# Shaping a nanobody against a Haloarcula toxin

The target was a type II toxin-antitoxin system RelE/ParE family toxin from Haloarcula.

Target sequence: MADVLLAESATDELASFQPDIEQRIRDKLKQAGENPDHYLERLQGRETFKLKIGREYRAEIDWDKNEPVLRVLRIGHRDGFYDS

Starting nanobody, numbered sequentially along the chain: EVQVVESGGGLVQPGGSLRLSCAASGFTFSFSSLNVGWYRQAPGNQHERVAIILPNGRTFYPDSVKGRFTISRDNAKNTGYLQMNSLKSEDTAVYYCATIYPRGGINRDIYWGQGTQVTVSS

Predicted structure:
């Protein structure tokens, strides 16, 4: 089980969503912290991981398997998620 | 004891304006570190957040109120504000203020006011 920490940009992005969407994202992040190997997929060409959140949203996560922490770097809509 | 108290609601004609206030007290940490949000619920509708302002000053609005509503804060007075312009009958709802301590993790503490009625009717 890993703690979930939010970067300031991810906290800002979370605040931009309506409450029901925000809660779904928070619930999925908690679930990923409970079983990172199951939910996280390494992003091709990056040292970070992707978390799928429903059909429409993604989170980019910095996770070293030797650390008990998932650092959520950003959260966004799947379209254009990899352009930044 | 943490307290959040809304004021400024009332009856207004379409096209009118109202300014809501959100006075907060009783926190063990600075008001300036909190998010301040305004939410509304009308009968038969889902709960909707109409504005939020973060400690860094960023604001977010849904399309339904963007350009008409403006959230602000006065950290010296521990007070948030919602300026509502060009009000429509669809804006009729109970408006709630929330103060949110956005801890560094996925958990947060949310403190709600009791709500203030806004009615837009000719």

Every structure and effect described here was computed, and none was confirmed by experiment.

## CDR2 and the helix around target A15

In the L54V/F60N variant, predicted recognition of the target was far poorer than in the starting design. Binder L54 had rested against target D12 and A15, and binder F60 against target A15 and S16. The variant could not be placed reliably on the target. Both substitutions removed nonpolar bulk from CDR2, which plausibly left the small A15 side chain poorly covered, although their effects could not be separated. The starting design remained the current lead.

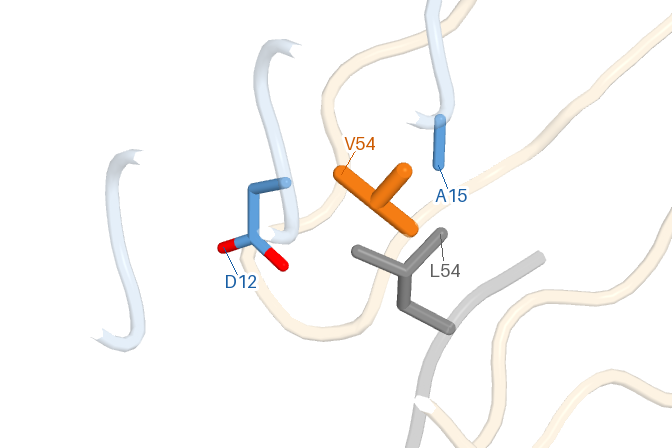
Binder L54V beside target D12 and A15, with the old side chain in gray, the new one in orange and target residues in blue. These views use one predicted model apiece and draw its polar contacts as dashes; a bond that most other predictions lack is treated as absent in the text.

## CDR3 and the surface around target R26

With G105A/R108P in place, the binder was predicted to outbind the current lead, and it took over that role. Binder G105 had only grazed the target, whereas A105 made a backbone hydrogen bond to target R26. Binder R108 had formed a salt bridge with target E22, but also held its positive charge close to that of R26. P108 gave up the bridge and kept the packing against R26. Elsewhere, binder R103 gained a salt bridge with target D12, and binder I106 settled against R26. Less repulsion and a stiffer loop may both have helped.

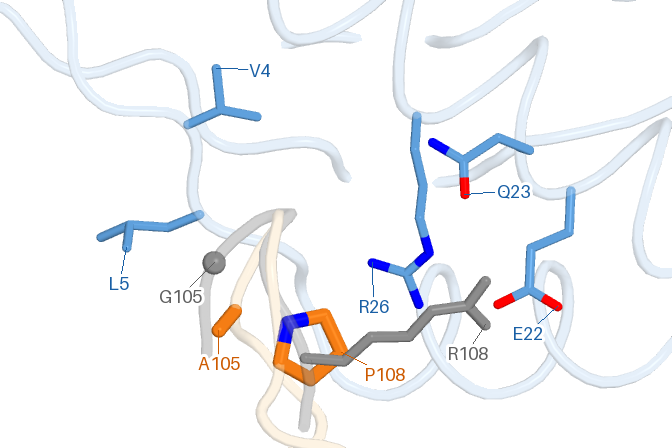
Binder G105A/R108P with target V4, E22, Q23 and R26.

G104S/I106V/N107T was likely an improvement, and all three substitutions were carried forward. Binder S104 kept the hydrogen bond between its backbone and that of target L6, a link that needs no particular side chain. The smaller V106 still lay against target V4, R26 and L29 and kept its backbone bond to R26, but no longer reached K30. Binder T107 lost the hydrogen bond and packing that N107 had made with target K30. Since contacts were lost here, they did not explain the gain.

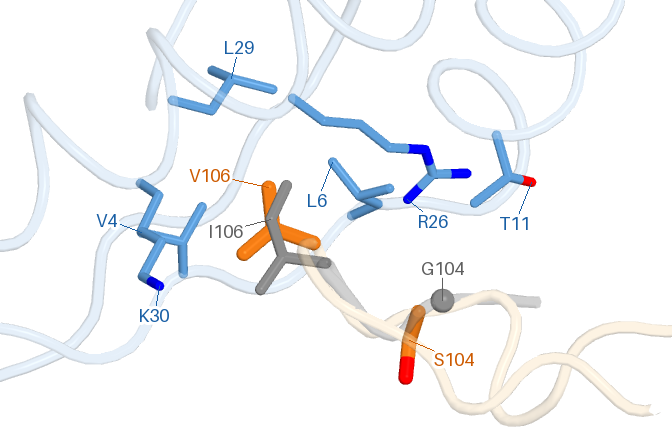
Binder G104S/I106V with target V4, L6, R26, L29 and K30.

R103V was evaluated next, and this binder was predicted to bind far more weakly than the current lead. Binder R103 had packed against target T11, hydrogen-bonded to it and formed a salt bridge with target D12. Valine is short and uncharged, with no side-chain hydrogen bond donor, and no dependable binding arrangement emerged. As a single substitution, it suggested that the reach and polar end of the arginine mattered greatly.

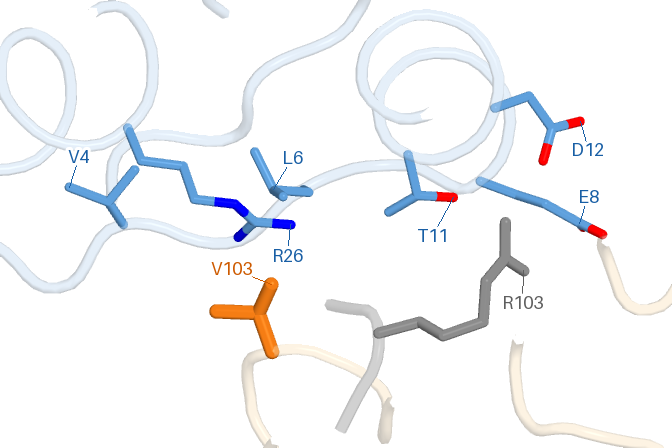
Binder R103V laid onto the earlier design's pose, near target E8, T11, D12 and R26.

Engineering F60V/R103F/S104T/V106E into the binder gave the target a much looser predicted partner, with no well-defined position. The variant again removed the arginine that paired with target D12, and it shrank the cover over target A15 and S16. It also put a carboxylate where binder V106 had met the nonpolar target V4 and L29. Burying a charge is usually costly, but no one substitution could be blamed.

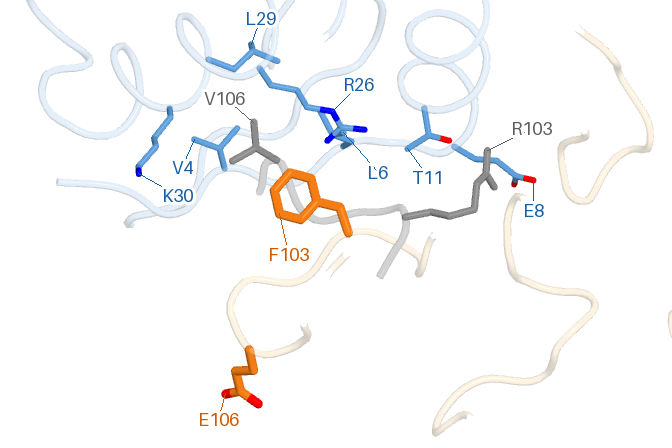
Binder R103F/V106E overlaid on the earlier pose, with target V4, T11, R26 and L29.

In the N35T/R103K/A105G/V106I variant, computed recognition was far poorer than in the current lead, and the complex was too uncertain to read. Lysine kept the charge at binder position 103 but lacked arginine's broad, hydrogen-bonding guanidinium group. A105G and V106I restored starting residues beside target R26, while binder N35 had only skimmed target A15. A positive charge at 103 was therefore not enough in this combination.

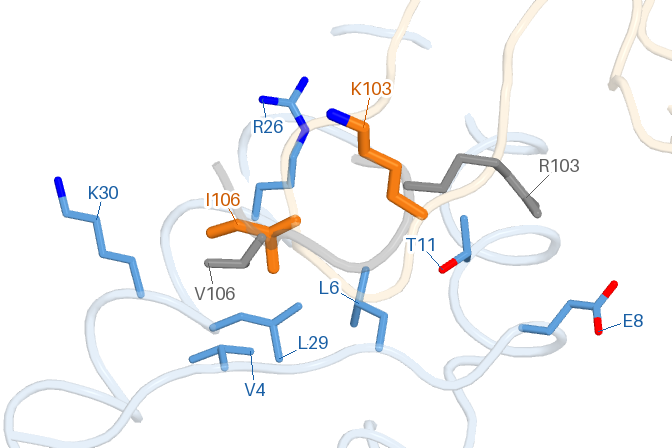
Binder R103K/V106I with target V4, E8, T11, R26 and L29.

## The rim of the interface

With S33D/N35D/P55S/P102N in place, the modelled binder appeared to outbind the current lead and replaced it. None of the new residues touched the target consistently, and the contacts shifted elsewhere. In the binder's framework, Y39 packed against target P19, and R49 gained hydrogen bonds to the backbone of target L14 and, through its own backbone, to target Q18. Binder N56 lost its bond to target D12, and binder R103 its contacts with target T11. An indirect effect on loop shape was possible, but the contacts did not settle the cause.

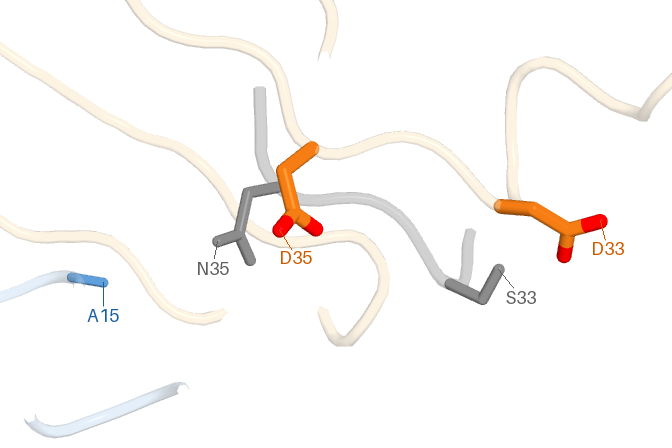
Binder S33D/N35D with target A15.

V36I/N102L/T107D was likely a large setback, and it left no trustworthy model of the complex. Binder V36 and N102 had made no lasting target contact, and T107 had only brushed target R26 and K30. The old contacts thus offered little explanation, though side chains that do not bind can still support the loops that do.

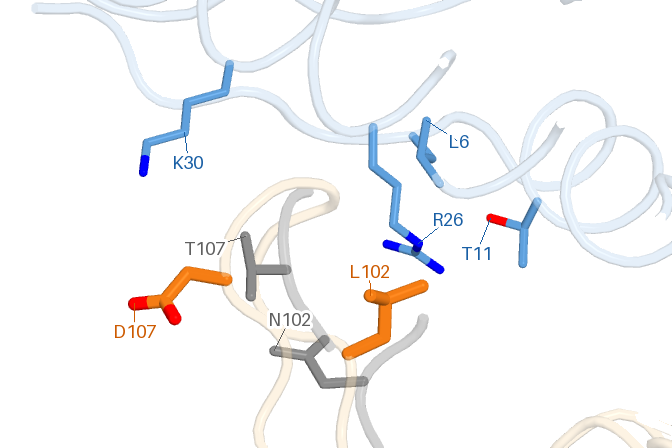
Binder N102L/T107D with target L6, T11, R26 and K30.

When N56S was evaluated, the binder was predicted to bind more strongly, and it became the current lead. Binder N56 had by then been hydrogen-bonded to target E8, which the shorter serine scarcely reached. Binder L54 also lost its packing against target A15. These losses did not account for the gain. One possibility was that serine left more room for nearby binder R58, which in this design paired with both target E8 and D12.

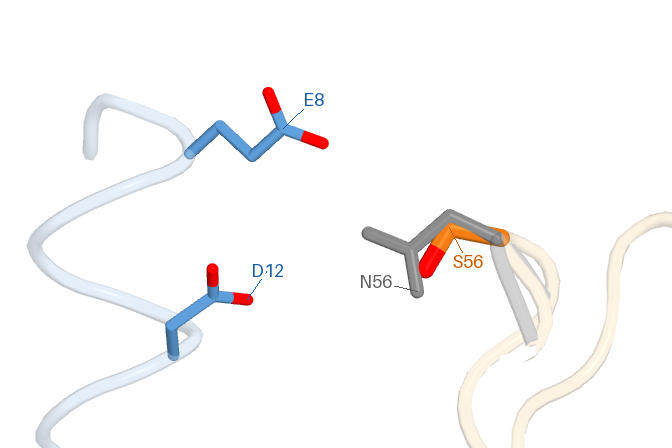
Binder N56S beside target E8 and D12.

## Charged and nonpolar contacts across CDR2 and CDR3

With R58Y/V106D engineered in, the target was expected to find the binder a far looser partner. Tyrosine could not replace the salt bridges from binder R58 to target E8 and D12. Aspartate brought a charge to the site where binder V106 lay among target V4, R26, L29 and, in the current lead, K30. Either change could have been enough to leave the variant without a credible docking arrangement.

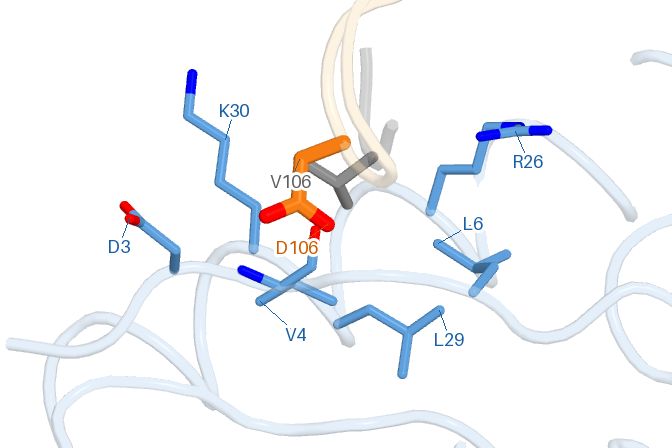
Binder V106D laid onto the earlier pose, among target V4, R26, L29 and K30.

In the T107D variant, predicted recognition was far poorer than in the current lead. Binder T107 had made only glancing contact with target R26 and K30, and an acid might have seemed a good match for those basic residues. Yet D107 formed no stable contact at all. Binder R49 lost its bond to the backbone of target L14, and binder R103 lost its bond to the target T11 backbone and its packing on A15. New contacts from binder L54 and N102 evidently did not compensate. The aspartate may have shifted how CDR3 sat, and it could also have contributed to the V36I/N102L/T107D result.

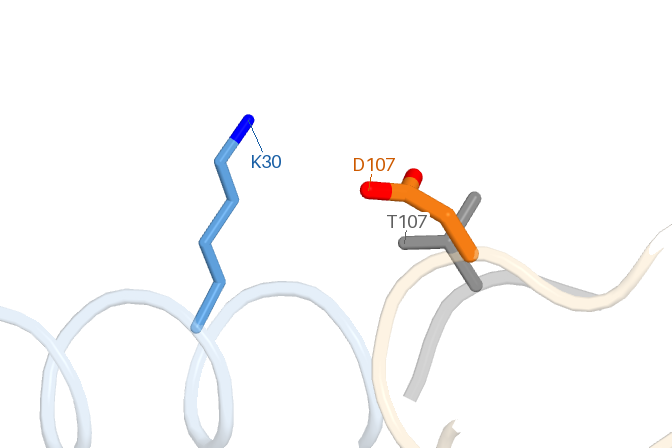
Binder T107D with target K30.

With R103W/S104W/P108W in place, the binder was predicted to underperform the current lead by a wide margin. Binder R103 had by this stage bonded to the backbone of target T11, lain against A15 and formed a salt bridge with E22. Binder S104 had held the backbone of target L6, and P108 had leaned on target R26. Three bulky indole rings probably crowded this closely fitted loop, but the variant's placement was too uncertain to show it.

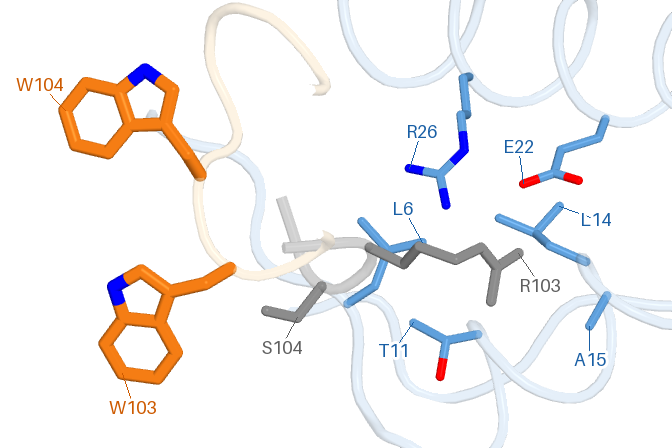
Binder R103W/S104W overlaid on the earlier pose, with target L6, T11, A15, E22 and R26.

F60N/S104H/V106L/T107Y was likely a setback. Binder H104 added hydrogen bonds to target E8 and the L6 backbone, L106 kept the valine's contacts, and Y107 packed against target R26 and K30 while bonding to D27. However, binder N60 touched only target S16, where the phenyl ring had covered D12, A15 and S16. Binder R103 gained a salt bridge with target E8 but let go of T11 and A15. The new contacts apparently did not offset the losses along that helix, although no substitution was isolated.

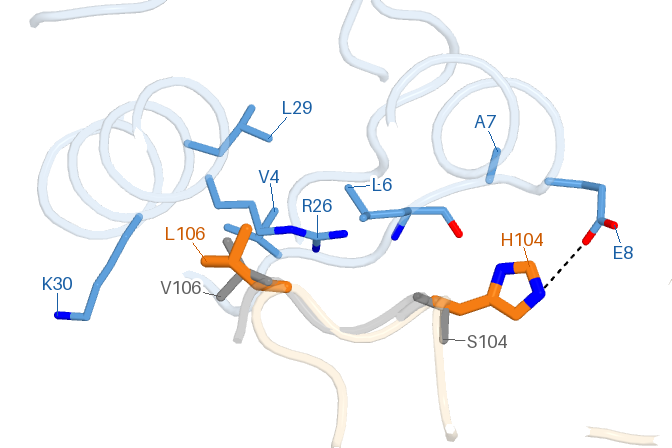
Binder S104H/V106L with target V4, L6, E8, R26 and L29.

## Target A15 and the binder's outlying positions

I52V was evaluated alone, and its predicted binding was weaker than that of the current lead. Both isoleucine and valine at this binder position made only marginal contact with target A15, but binder R103 lost its packing on A15 in the variant. The extra carbon of isoleucine may have helped to support the side chains gathered there.

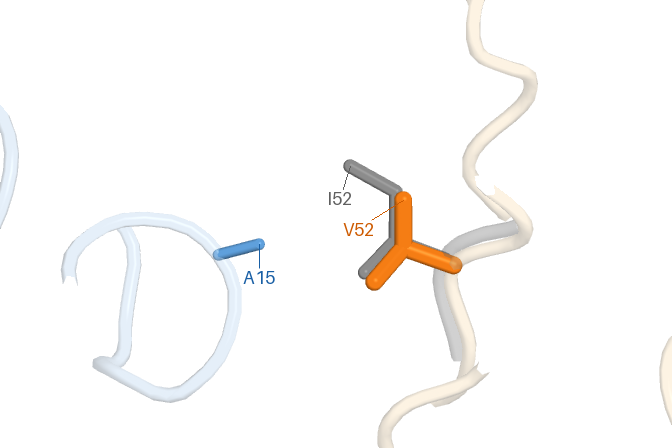
Binder I52V beside target A15.

Building in I52T/F60L/R103Y made the binder a much looser partner in the prediction. Binder T52 remained at the edge of target A15, while L60 kept A15 but lost target D12 and S16. Binder Y103 packed broadly against target T11, A15, E22 and R26, yet it exchanged the E22 salt bridge for a hydrogen bond and lost the bond to the T11 backbone. Broad packing seemed unable to make up for the combined losses.

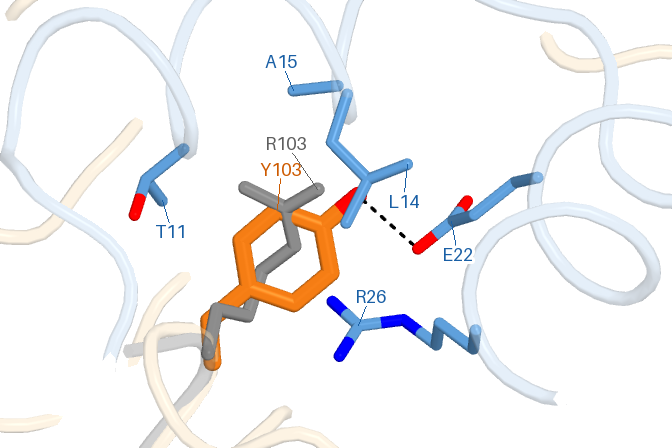
Binder R103Y among target T11, L14, A15, E22 and R26.

In the F29S/S30P/T59A/I110Y variant, computed recognition was about equal to that of the current lead, which was kept. None of the original residues had engaged the target steadily, and among the new ones only binder Y110 grazed it, at E22. Binder I52 and L54 gained packing against target A15 and D12, respectively, without a clear benefit. These outlying positions tolerated the substitutions as a group.

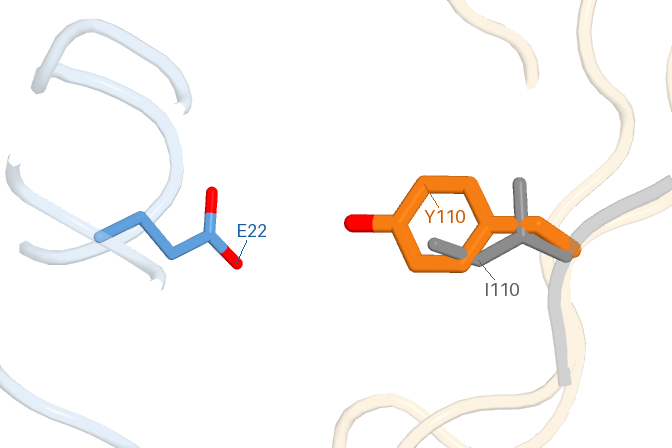
Binder I110Y near target E22.

## The whole interface

The best design overall was the one that emerged with N56S. It carried S33D/N35D/P55S/N56S/P102N/G104S/G105A/I106V/N107T/R108P, had a confidently modelled interface and was predicted to bind far better than the starting nanobody.

Final sequence: EVQVVESGGGLVQPGGSLRLSCAASGFTFSFSDLDVGWYRQAPGNQHERVAIILSSGRTFYPDSVKGRFTISRDNAKNTGYLQMNSLKSEDTAVYYCATIYNRSAVTPDIYWGQGTQVTVSS

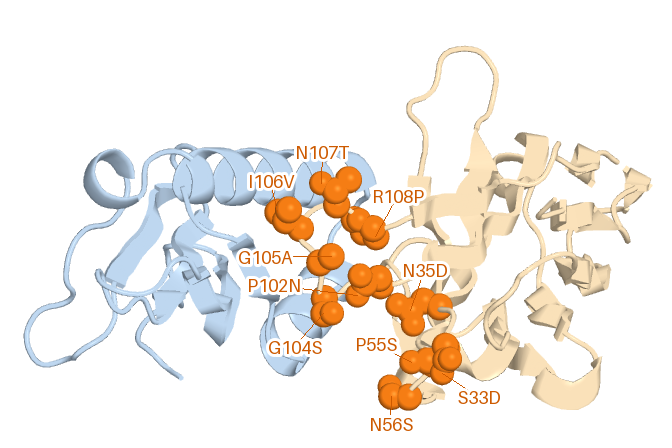
The final complex, with the target in pale blue, the binder in pale orange and side chains that differ from the start as orange spheres.

The predictions favored binder arginines facing the target's acidic residues: R58 against E8 and D12, and R49 and R103 against E22, with the latter two also bonding to the target backbone. They favored an aromatic F60 over target D12, A15 and S16, and isoleucine over valine at binder position 52, while framework Y39 covered target P19. In CDR3, the preferred arrangement used S104 and A105 for backbone hydrogen bonds to target L6 and R26, a nonpolar V106 against target V4 and L29, and an uncharged P108 beside target R26. At the binder's rim, serine was preferred to asparagine at 56.

The predictions went against every variant that replaced binder R103 or F60, or put an acid at 106, though among these only R103V was tested alone. They also disfavored aspartate at 107 and a CDR3 loaded with tryptophans. Added contacts brought no predicted gain in variants that gave up the fit of F60 or R103 against target A15.